Designing a nanobody against a Pseudomonas DUF2513 protein

A phenylalanine on a loop, flanked by a glycine and a proline, was the landmark of this site on a DUF2513 domain-containing protein from Pseudomonas. The binder was a nanobody (VHH), numbered here sequentially along its chain. All structures and outcomes came from a prediction model, and real binding may differ.

Target sequence: MEIDWQLSRTILSALNELVPATRRDIDSGGLHNELKARGVKLGLTAHYLLTVDYLVKEGYINSAGAVGEEDGFPHPHHLMSGLTQTGKDKLKSLHN

Starting binder: EVQLVESGGGLVQAGGSLRLSCVASGIDISEAVMAWYRQPPGNERDWVATIVDESTYYADSVKGRFTVSRDNAKNTLYLQMNSLEPEDTATYYCWDVLNRIWGQGTLVTVSS

Folding the sequences together gives this model.
Amino acid sequence: MEIDWQLSRTILSALNELVPATRRDIDSGGLHNELKARGVKLGLTAHYLLTVDYLVKEGYINSAGAVGEEDGFPHPHHLMSGLTQTGKDKLKSLHN
Amino acid sequence: EVQLVESGGGLVQAGGSLRLSCVASGIDISEAVMAWYRQPPGNERDWVATIVDESTYYADSVKGRFTVSRDNAKNTLYLQMNSLEPEDTATYYCWDVLNRIWGQGTLVTVSS
């Protein structure tokens, strides 16, 4: 899967802001809704979900658990507790 | 607030067809991940089908017989059920995967 780093930067940036500010975990659906409410153009929903899943599996995002597998859904749905240190470093590198 | 309302259930003979509808409000179904589940009498809910963007996914037991689709203008999810068998008897539910919202269900009874 070729990674959409523009979308990845958007996801990482929003998580790094929202989780600390609210002190609450956010799931893939909640983040999707929040970004849409802010007017962010996220493209295809499956692509968004796959991008989130990639960022979790590569160790950029702390996931408290994947919830999508039990629903027969092929694109995992994560409960996210913020960025890892690797994720914060990656986000910083994407701003350059 | 998200609400999902199923309809179209009823009694049908084996080999027959039935189309279920799920009317959504509070969301834009074109951007949602929507699924159908069913709960046979005395059993747990089983996944049936999922639609996301232009892609559809089916449980092996219904593949080739059931088709999930949506009408974005009517904000409505459909399940077309063909070649029905008595084992398809269940209450059918639509499910908004990302918001985790269930509909109220519609009963389908397939008689032999």
């Amino acid at each position: 899967m070729e990674i959409d780093w523009q979308l990845s930067r958007t996801i990482l940036s929003a998580l790094n802001e929202l989780v600390p500010a609210t002190r609450r975990d956010i799931d893939s659906g909640g983040l999707h809704n929040e970004l849409k409410a802010r007017g962010v153009k996220l493209g295809l929903t499956a692509h968004y979900l796959l991008t989130v899943d990639y960022l979790v599996k590569e160790g950029y995002i702390n996931s408290a658990g994947a919830v999508g597998e039990e629903d027969g859904f092929p694109h995992p749905h994560h409960l996210m507790s913020g960025l890892t240190q690797t994720g914060k470093d990656k986000l910083k590198s994407l701003h350059n | 607030e998200v609400q999902l309302v199923e309809s179209g259930g009823g009694l049908v003979q084996a080999g027959g067809s039935l189309r279920l509808s799920c009317v959504a409000s509070g969301i834009d179904i074109s951007e949602a991940v929507m699924a159908w589940y069913r709960q046979p009498p005395g059993n747990e809910r089983d996944w049936v089908a999922t639609i996301v963007d232009e892609s559809t996914y089916y449980a092996d037991s219904v593949k080739g017989r059931f088709t999930v689709s949506r009408d974005n203008a009517k904000n409505t999810l459909y399940l077309q059920m063909n070649s029905l068998e008595p084992e398809d008897t269940a209450t059918y539910y639509c499910w908004d995967v990302l918001n985790r919202i269930w509909g109220q269900g519609t009963l389908v009874t397939v008689s032999s």

At the start, that target residue, Phe73, touched the binder's Val33 (CDR1), Thr50 and Val52 (CDR2). The binder's framework residues Tyr37 and Trp47 hydrogen-bonded to Asp71 in the same target loop, while its CDR1 and CDR3 reached the target's helices. Each round edited the best design so far, called the incumbent.

Round 1. The binder received V33T in CDR1 and L98Y in CDR3, and the predicted outcome was a steep decline in binding. Val33 had rested against the target's Phe73, and Leu98 against its Gly29, Leu49 and His77. The variant could not be placed reliably, leaving its contacts unknown. Both edits brought a hydroxyl into largely nonpolar surroundings, which may have been costly, but their effects could not be separated.

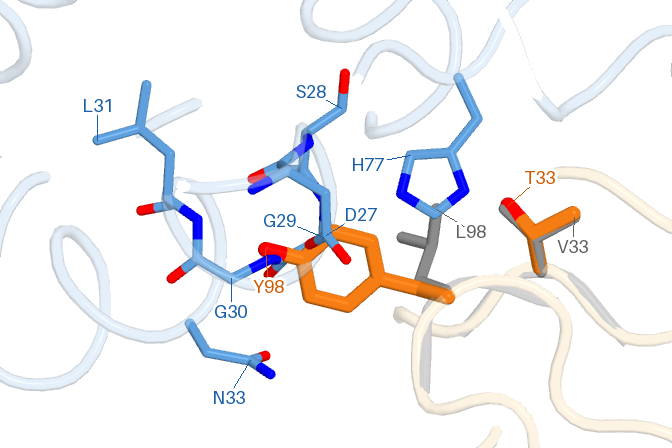
L98Y and V33T laid onto the earlier pose near the target's Gly29, Asn33 and His77, with old side chains gray, new ones orange and target residues blue. These views use one predicted model apiece and draw its polar contacts as dashes; a bond that most other predictions lack is treated as absent in the text.

Round 2. Taken together, Y57I in CDR2 and R100K in CDR3 appeared to disfavor predicted binding. Tyr57 had lain against the target's Pro74, whereas Arg100 only grazed its Val67. No trustworthy pose emerged. Aromatic rings stack well on proline, so losing the tyrosine was the likelier cause, though neither edit was tested alone.

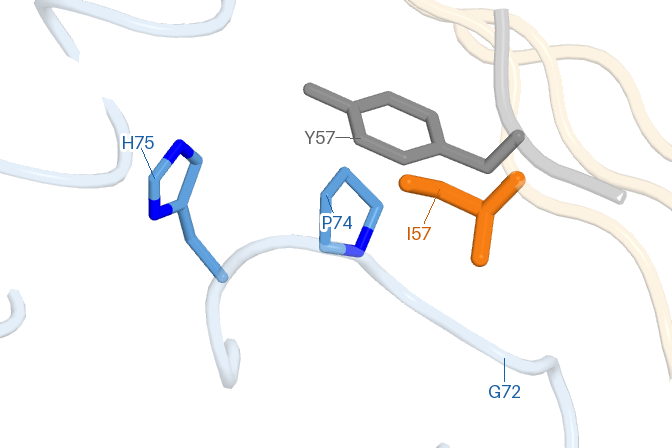
Y57I beside the target's Gly72, Pro74 and His75.

Round 3. With Y57S and R100M in place, predicted binding fell sharply, and the binder's position was again uncertain. Serine offers even less surface than isoleucine to cover the target's Pro74, which would fit the larger loss. Removing the charge at binder position 100 could also have contributed.

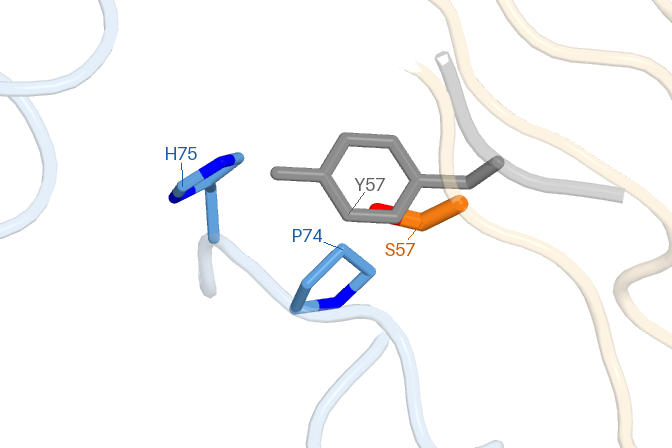
Y57S near the target's Pro74 and His75.

Round 4. When the binder carried V52T and D53N, both in CDR2, its expected affinity dropped steeply. Val52 had touched the target's Thr45, Ala46 and Phe73. Asp53 had leaned on the target's Leu44 and Thr45 and hydrogen-bonded to the backbone of Thr45 and Ala46. With no dependable pose, either the added polarity at 52 or the lost charge at 53 could have been responsible.

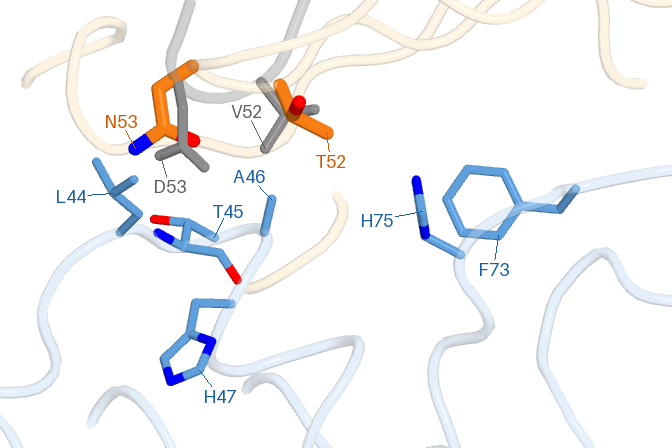
D53N and V52T near the target's Leu44, Thr45, Ala46 and Phe73.

Round 5. With V52L in place, modelled binding was about the same as for the incumbent. Leucine kept valine's contacts with the target's Thr45, Ala46 and Phe73 and also reached His75. Elsewhere, the binder's Glu31 stopped packing against the target's Lys36. There was evidently room for a longer hydrophobic side chain, but no net gain, and the starting design remained the incumbent.

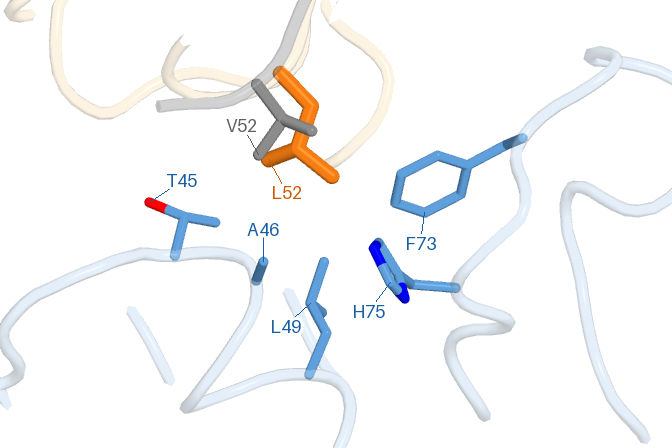
V52L among the target's Thr45, Ala46, Phe73 and His75.

Round 6. For L98F, the prediction was a gain of affinity. Phenylalanine kept the contacts with the target's Gly29 and Leu49, traded His77 for His32 and Thr45, and formed a backbone hydrogen bond to Asn33. The binder's Asp53 gained a hydrogen bond to the target's Thr45, while Glu31 lost its backbone bond to that residue. The broad nonpolar ring probably filled the space between the target's helices better than leucine had. This variant became the incumbent.

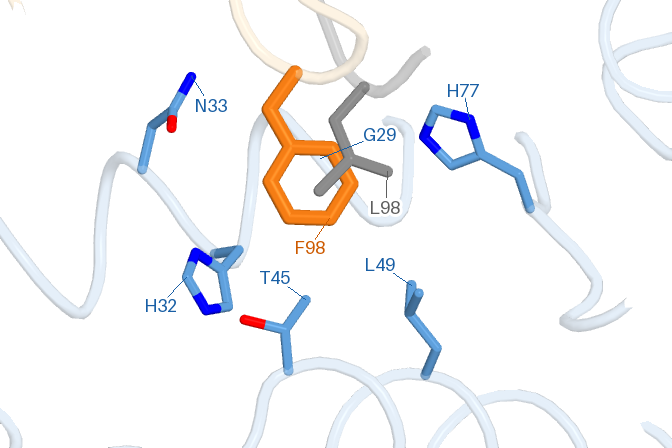
L98F among the target's Gly29, His32, Asn33, Thr45 and Leu49.

Round 7. The edit was D53T, and the computed outcome was a large decline in binding. Asp53 had been bonded to the target's Thr45 and Ala46 at the start of a helix, where exposed backbone NH groups suit a negative carboxylate. Neutral, branched threonine probably could not fill that role, although the variant yielded no reliable pose to confirm it.

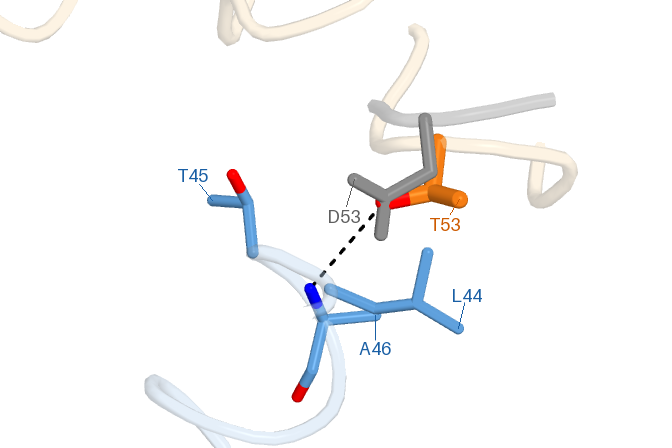
D53T beside the target's Leu44, Thr45 and Ala46.

Round 8. As a pair, V52Q and D53N appeared to disfavor predicted binding strongly. In the incumbent, Val52 touched the target's Thr45 and Asp53 retained its hydrogen bonds, but the variant's placement was unresolved. As in round 4, asparagine arrived with a polar neighbor, so its own cost remained unknown.

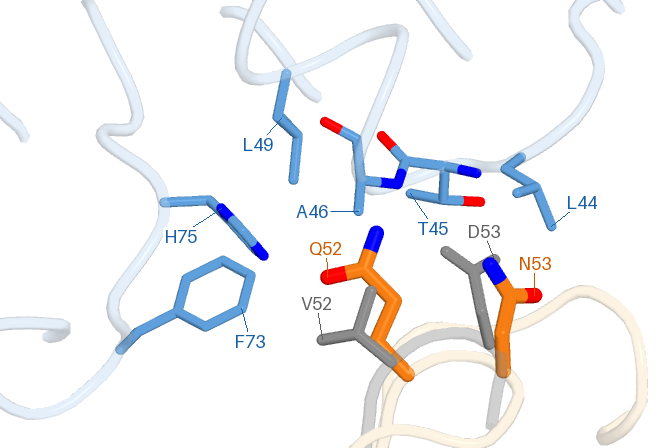
D53N and V52Q laid onto the earlier pose near the target's Thr45, Ala46 and Phe73.

Round 9. With V52L and the CDR3 edit N99Y in place, predicted binding rose. Leu52 extended valine's contact with the target's Thr45 to Ala46 and Phe73, and the binder's Val97 also met Phe73. Tyr99 lay against the target's Asn33, replacing the hydrogen bond from Asn99. V52L had been neutral earlier, which hinted at a contribution from tyrosine, but that test preceded Phe98. Both edits entered the incumbent.

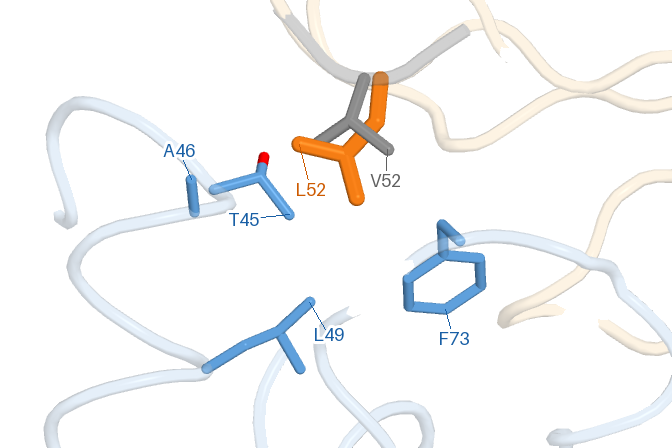
V52L against the target's Thr45, Ala46 and Phe73.

Round 10. When the binder carried the reversions L52V and F98L, its expected affinity fell. Val52 no longer reached the target's Thr45. Leu98 kept much of the ring's packing and added Tyr48, but its backbone bonded to the target's His77 instead of Asn33. The binder's Thr50 and Tyr57 lost touch with Phe73, and Asp53 lost a bond to Thr45, though Glu31 regained one. The smaller pair seemed to seat the binder less snugly, consistent with round 6.

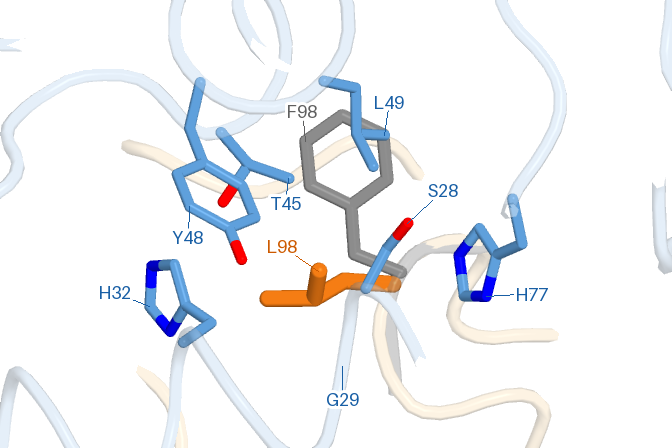
F98L near the target's Gly29, His32, Tyr48, Leu49 and His77, with the old binder laid onto the new pose.

Round 11. With L52F and Y99A in place, modelled binding was weaker than for the incumbent. Phe52 kept leucine's contacts and added the target's Pro74 and His75, while Ala99 scarcely reached Asn33. Losing the tyrosine's surface may have outweighed those additions, or the ring at 52 may have fitted poorly despite touching more residues.

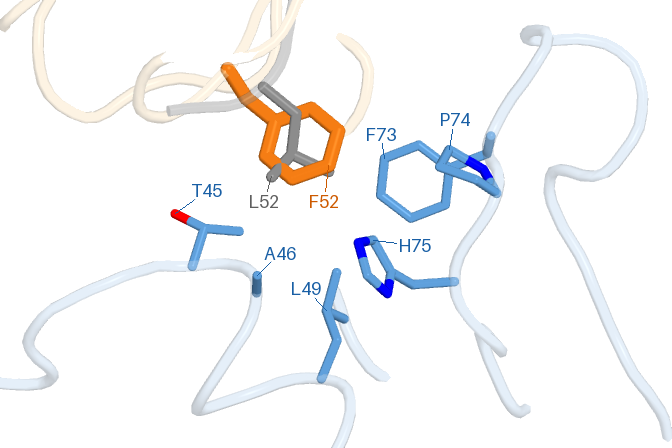
L52F among the target's Thr45, Ala46, Phe73, Pro74 and His75.

Round 12. For V97K and F98Y, both in CDR3, the prediction was a large loss of affinity. Lys97 kept valine's contact with the target's Phe73 but exchanged Asp71 for His77, forming no salt bridge. Tyr98 lost the contact with Leu49 and the backbone bond to Asn33. The binder's Tyr37 and Thr50 also lost hydrogen bonds to the target loop at Glu70 and Asp71. Adding a charge and a hydroxyl to this packed region may have unsettled the wider interface.

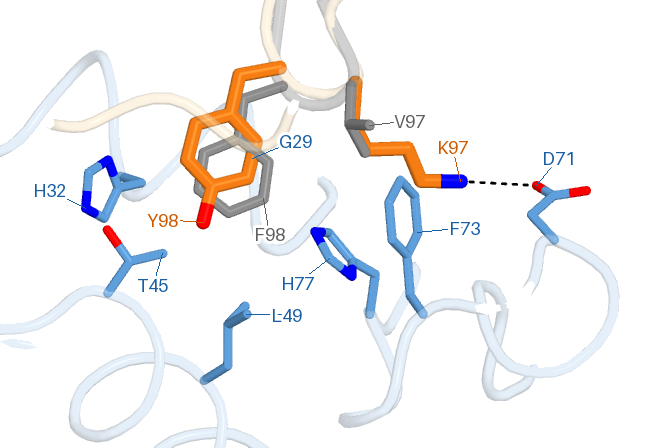
F98Y and V97K near the target's His32, Leu49, Asp71, Phe73 and His77.

Round 13. The edit was D53E, and predicted binding declined steeply, with no credible pose. Glutamate preserved the charge but added a methylene. Together with round 7, this suggested that bonding to the target's Thr45 and Ala46 depended on aspartate's particular reach and shape.

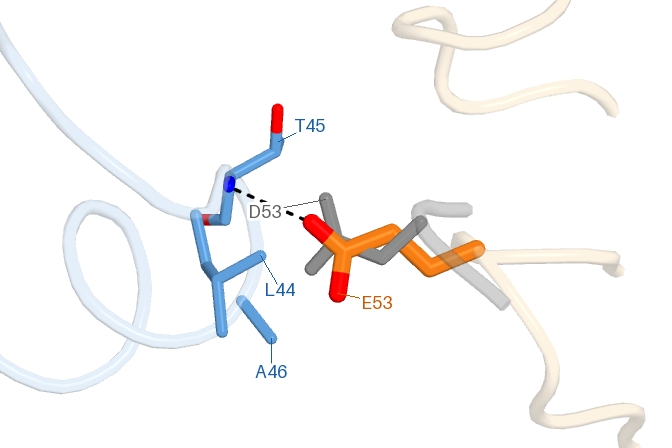
D53E beside the target's Leu44, Thr45 and Ala46.

Round 14. Taken together, E31T and A32D in CDR1 appeared to favor predicted binding. Glu31 had formed a salt bridge with the target's Lys36, and Ala32 had made no consistent contact. Now Asp32 supplied the salt bridge, while Thr31 hydrogen-bonded to Lys36 and, through its backbone, to Thr45. The backbone of the binder's Asp28 also bonded to Lys36. Shifting the charge along the loop apparently surrounded the lysine more fully, and both edits joined the incumbent.

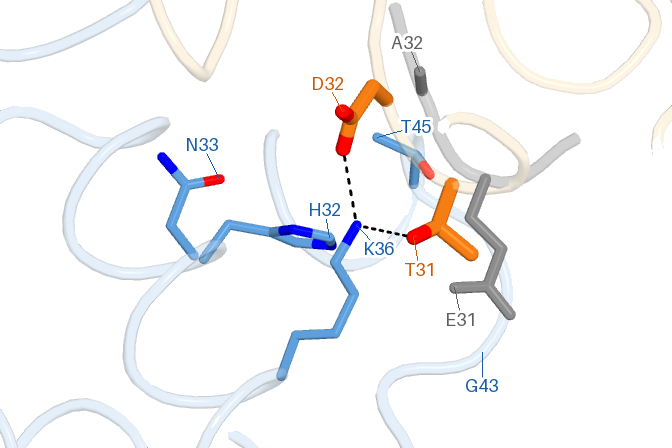
E31T and A32D near the target's Asn33, Lys36 and Thr45.

Round 15. With L52R and Y99W in place, computed binding fell sharply. Leu52 had nestled against the target's Ala46, Phe73 and His75, and Tyr99 against Asn33. The variant's position was too uncertain to read. Burying arginine's charge there was a plausible penalty, but the bulkier tryptophan could not be ruled out.

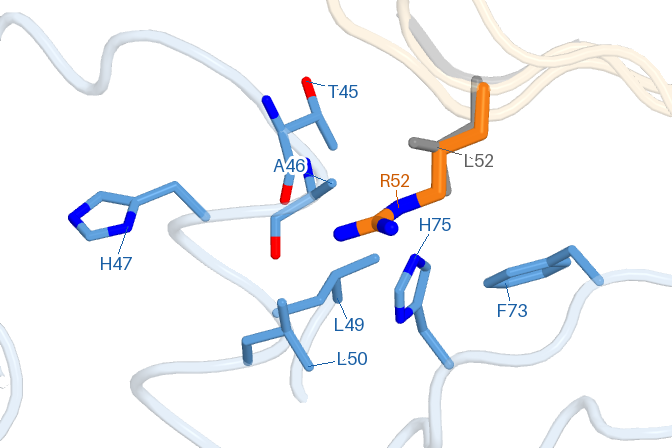
L52R laid onto the earlier pose near the target's Ala46, Phe73 and His75.

Round 16. When the binder carried W95Y and F98N in CDR3, its expected affinity dropped steeply. Tyr95 did not reproduce tryptophan's hydrogen bond to the target's Asp71. Asn98 bonded to His32 and kept the backbone bond to Asn33, but gave up all the ring's packing. The binder's Trp47 and Thr50 lost their bonds to the Asp71 backbone, and Leu52 shifted from Phe73 toward Thr45 and Leu49. The new contacts seemed poor compensation for losses in both regions.

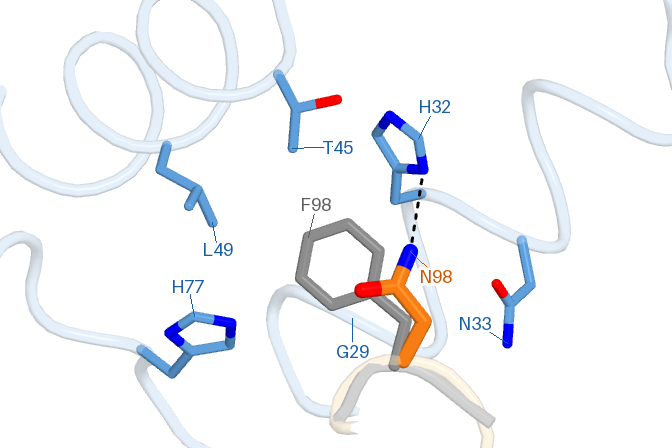
F98N among the target's Gly29, His32, Asn33, Leu49 and His77.

Round 17. With L52Y and Y57N in place, modelled binding was weaker than for the incumbent. Tyr52 left the target's Ala46, reached Pro74 and hydrogen-bonded to His75. Asn57 gave up tyrosine's contacts with Phe73 and Pro74 and bonded to the Gly72 backbone. The binder's Arg100 gained a salt bridge with the target's Asp27, but Thr50 lost Phe73, and Trp95 and Val97 lost Asp71. The added polar contacts apparently did not repay the disturbed hold on this loop.

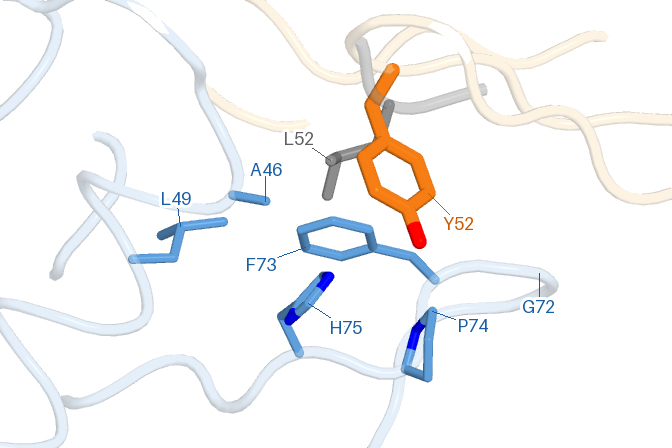
L52Y near the target's Ala46, Phe73, Pro74 and His75.

The best design overall was that of round 14, carrying E31T, A32D, V52L, L98F and N99Y. It was predicted to bind far better than the starting design, with a confidently modelled interface.

Final binder: EVQLVESGGGLVQAGGSLRLSCVASGIDISTDVMAWYRQPPGNERDWVATILDESTYYADSVKGRFTVSRDNAKNTLYLQMNSLEPEDTATYYCWDVFYRIWGQGTLVTVSS

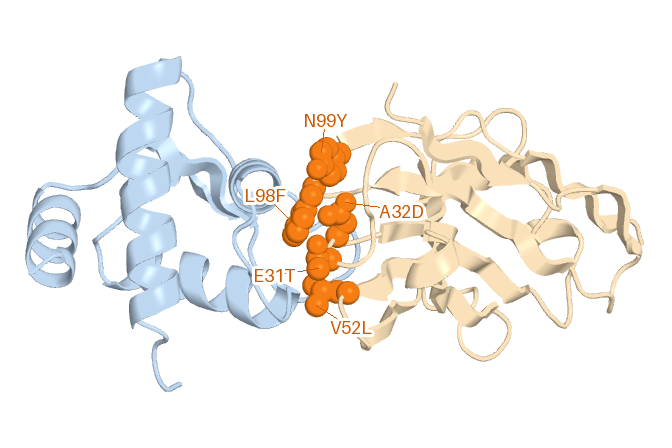
The final complex, with the target pale blue, the binder pale orange and side chains that differ from the start as orange spheres.

For this target, the predictions favored aspartate at binder position 53, bonded to the helix start at the target's Thr45 and Ala46, and phenylalanine at 98, set among its Gly29, His32, Thr45, Leu49 and His77. Around the target's Phe73 and Pro74, they favored leucine or valine at 52 and tyrosine at 57, supported by the binder's Val33 and Thr50. The best design also held the target's Asp71 with Tyr37, Trp47, Thr50, Trp95 and Val97, met its Lys36 with the pair Thr31 and Asp32, and covered its Asn33 with Tyr99.

The clearest thing to avoid was replacing Asp53, even with glutamate. The predictions also went against variants with polar, charged or aromatic residues at 52, tyrosine or asparagine at 98, lysine at 97, or no ring at 57, although all of those edits came paired with others.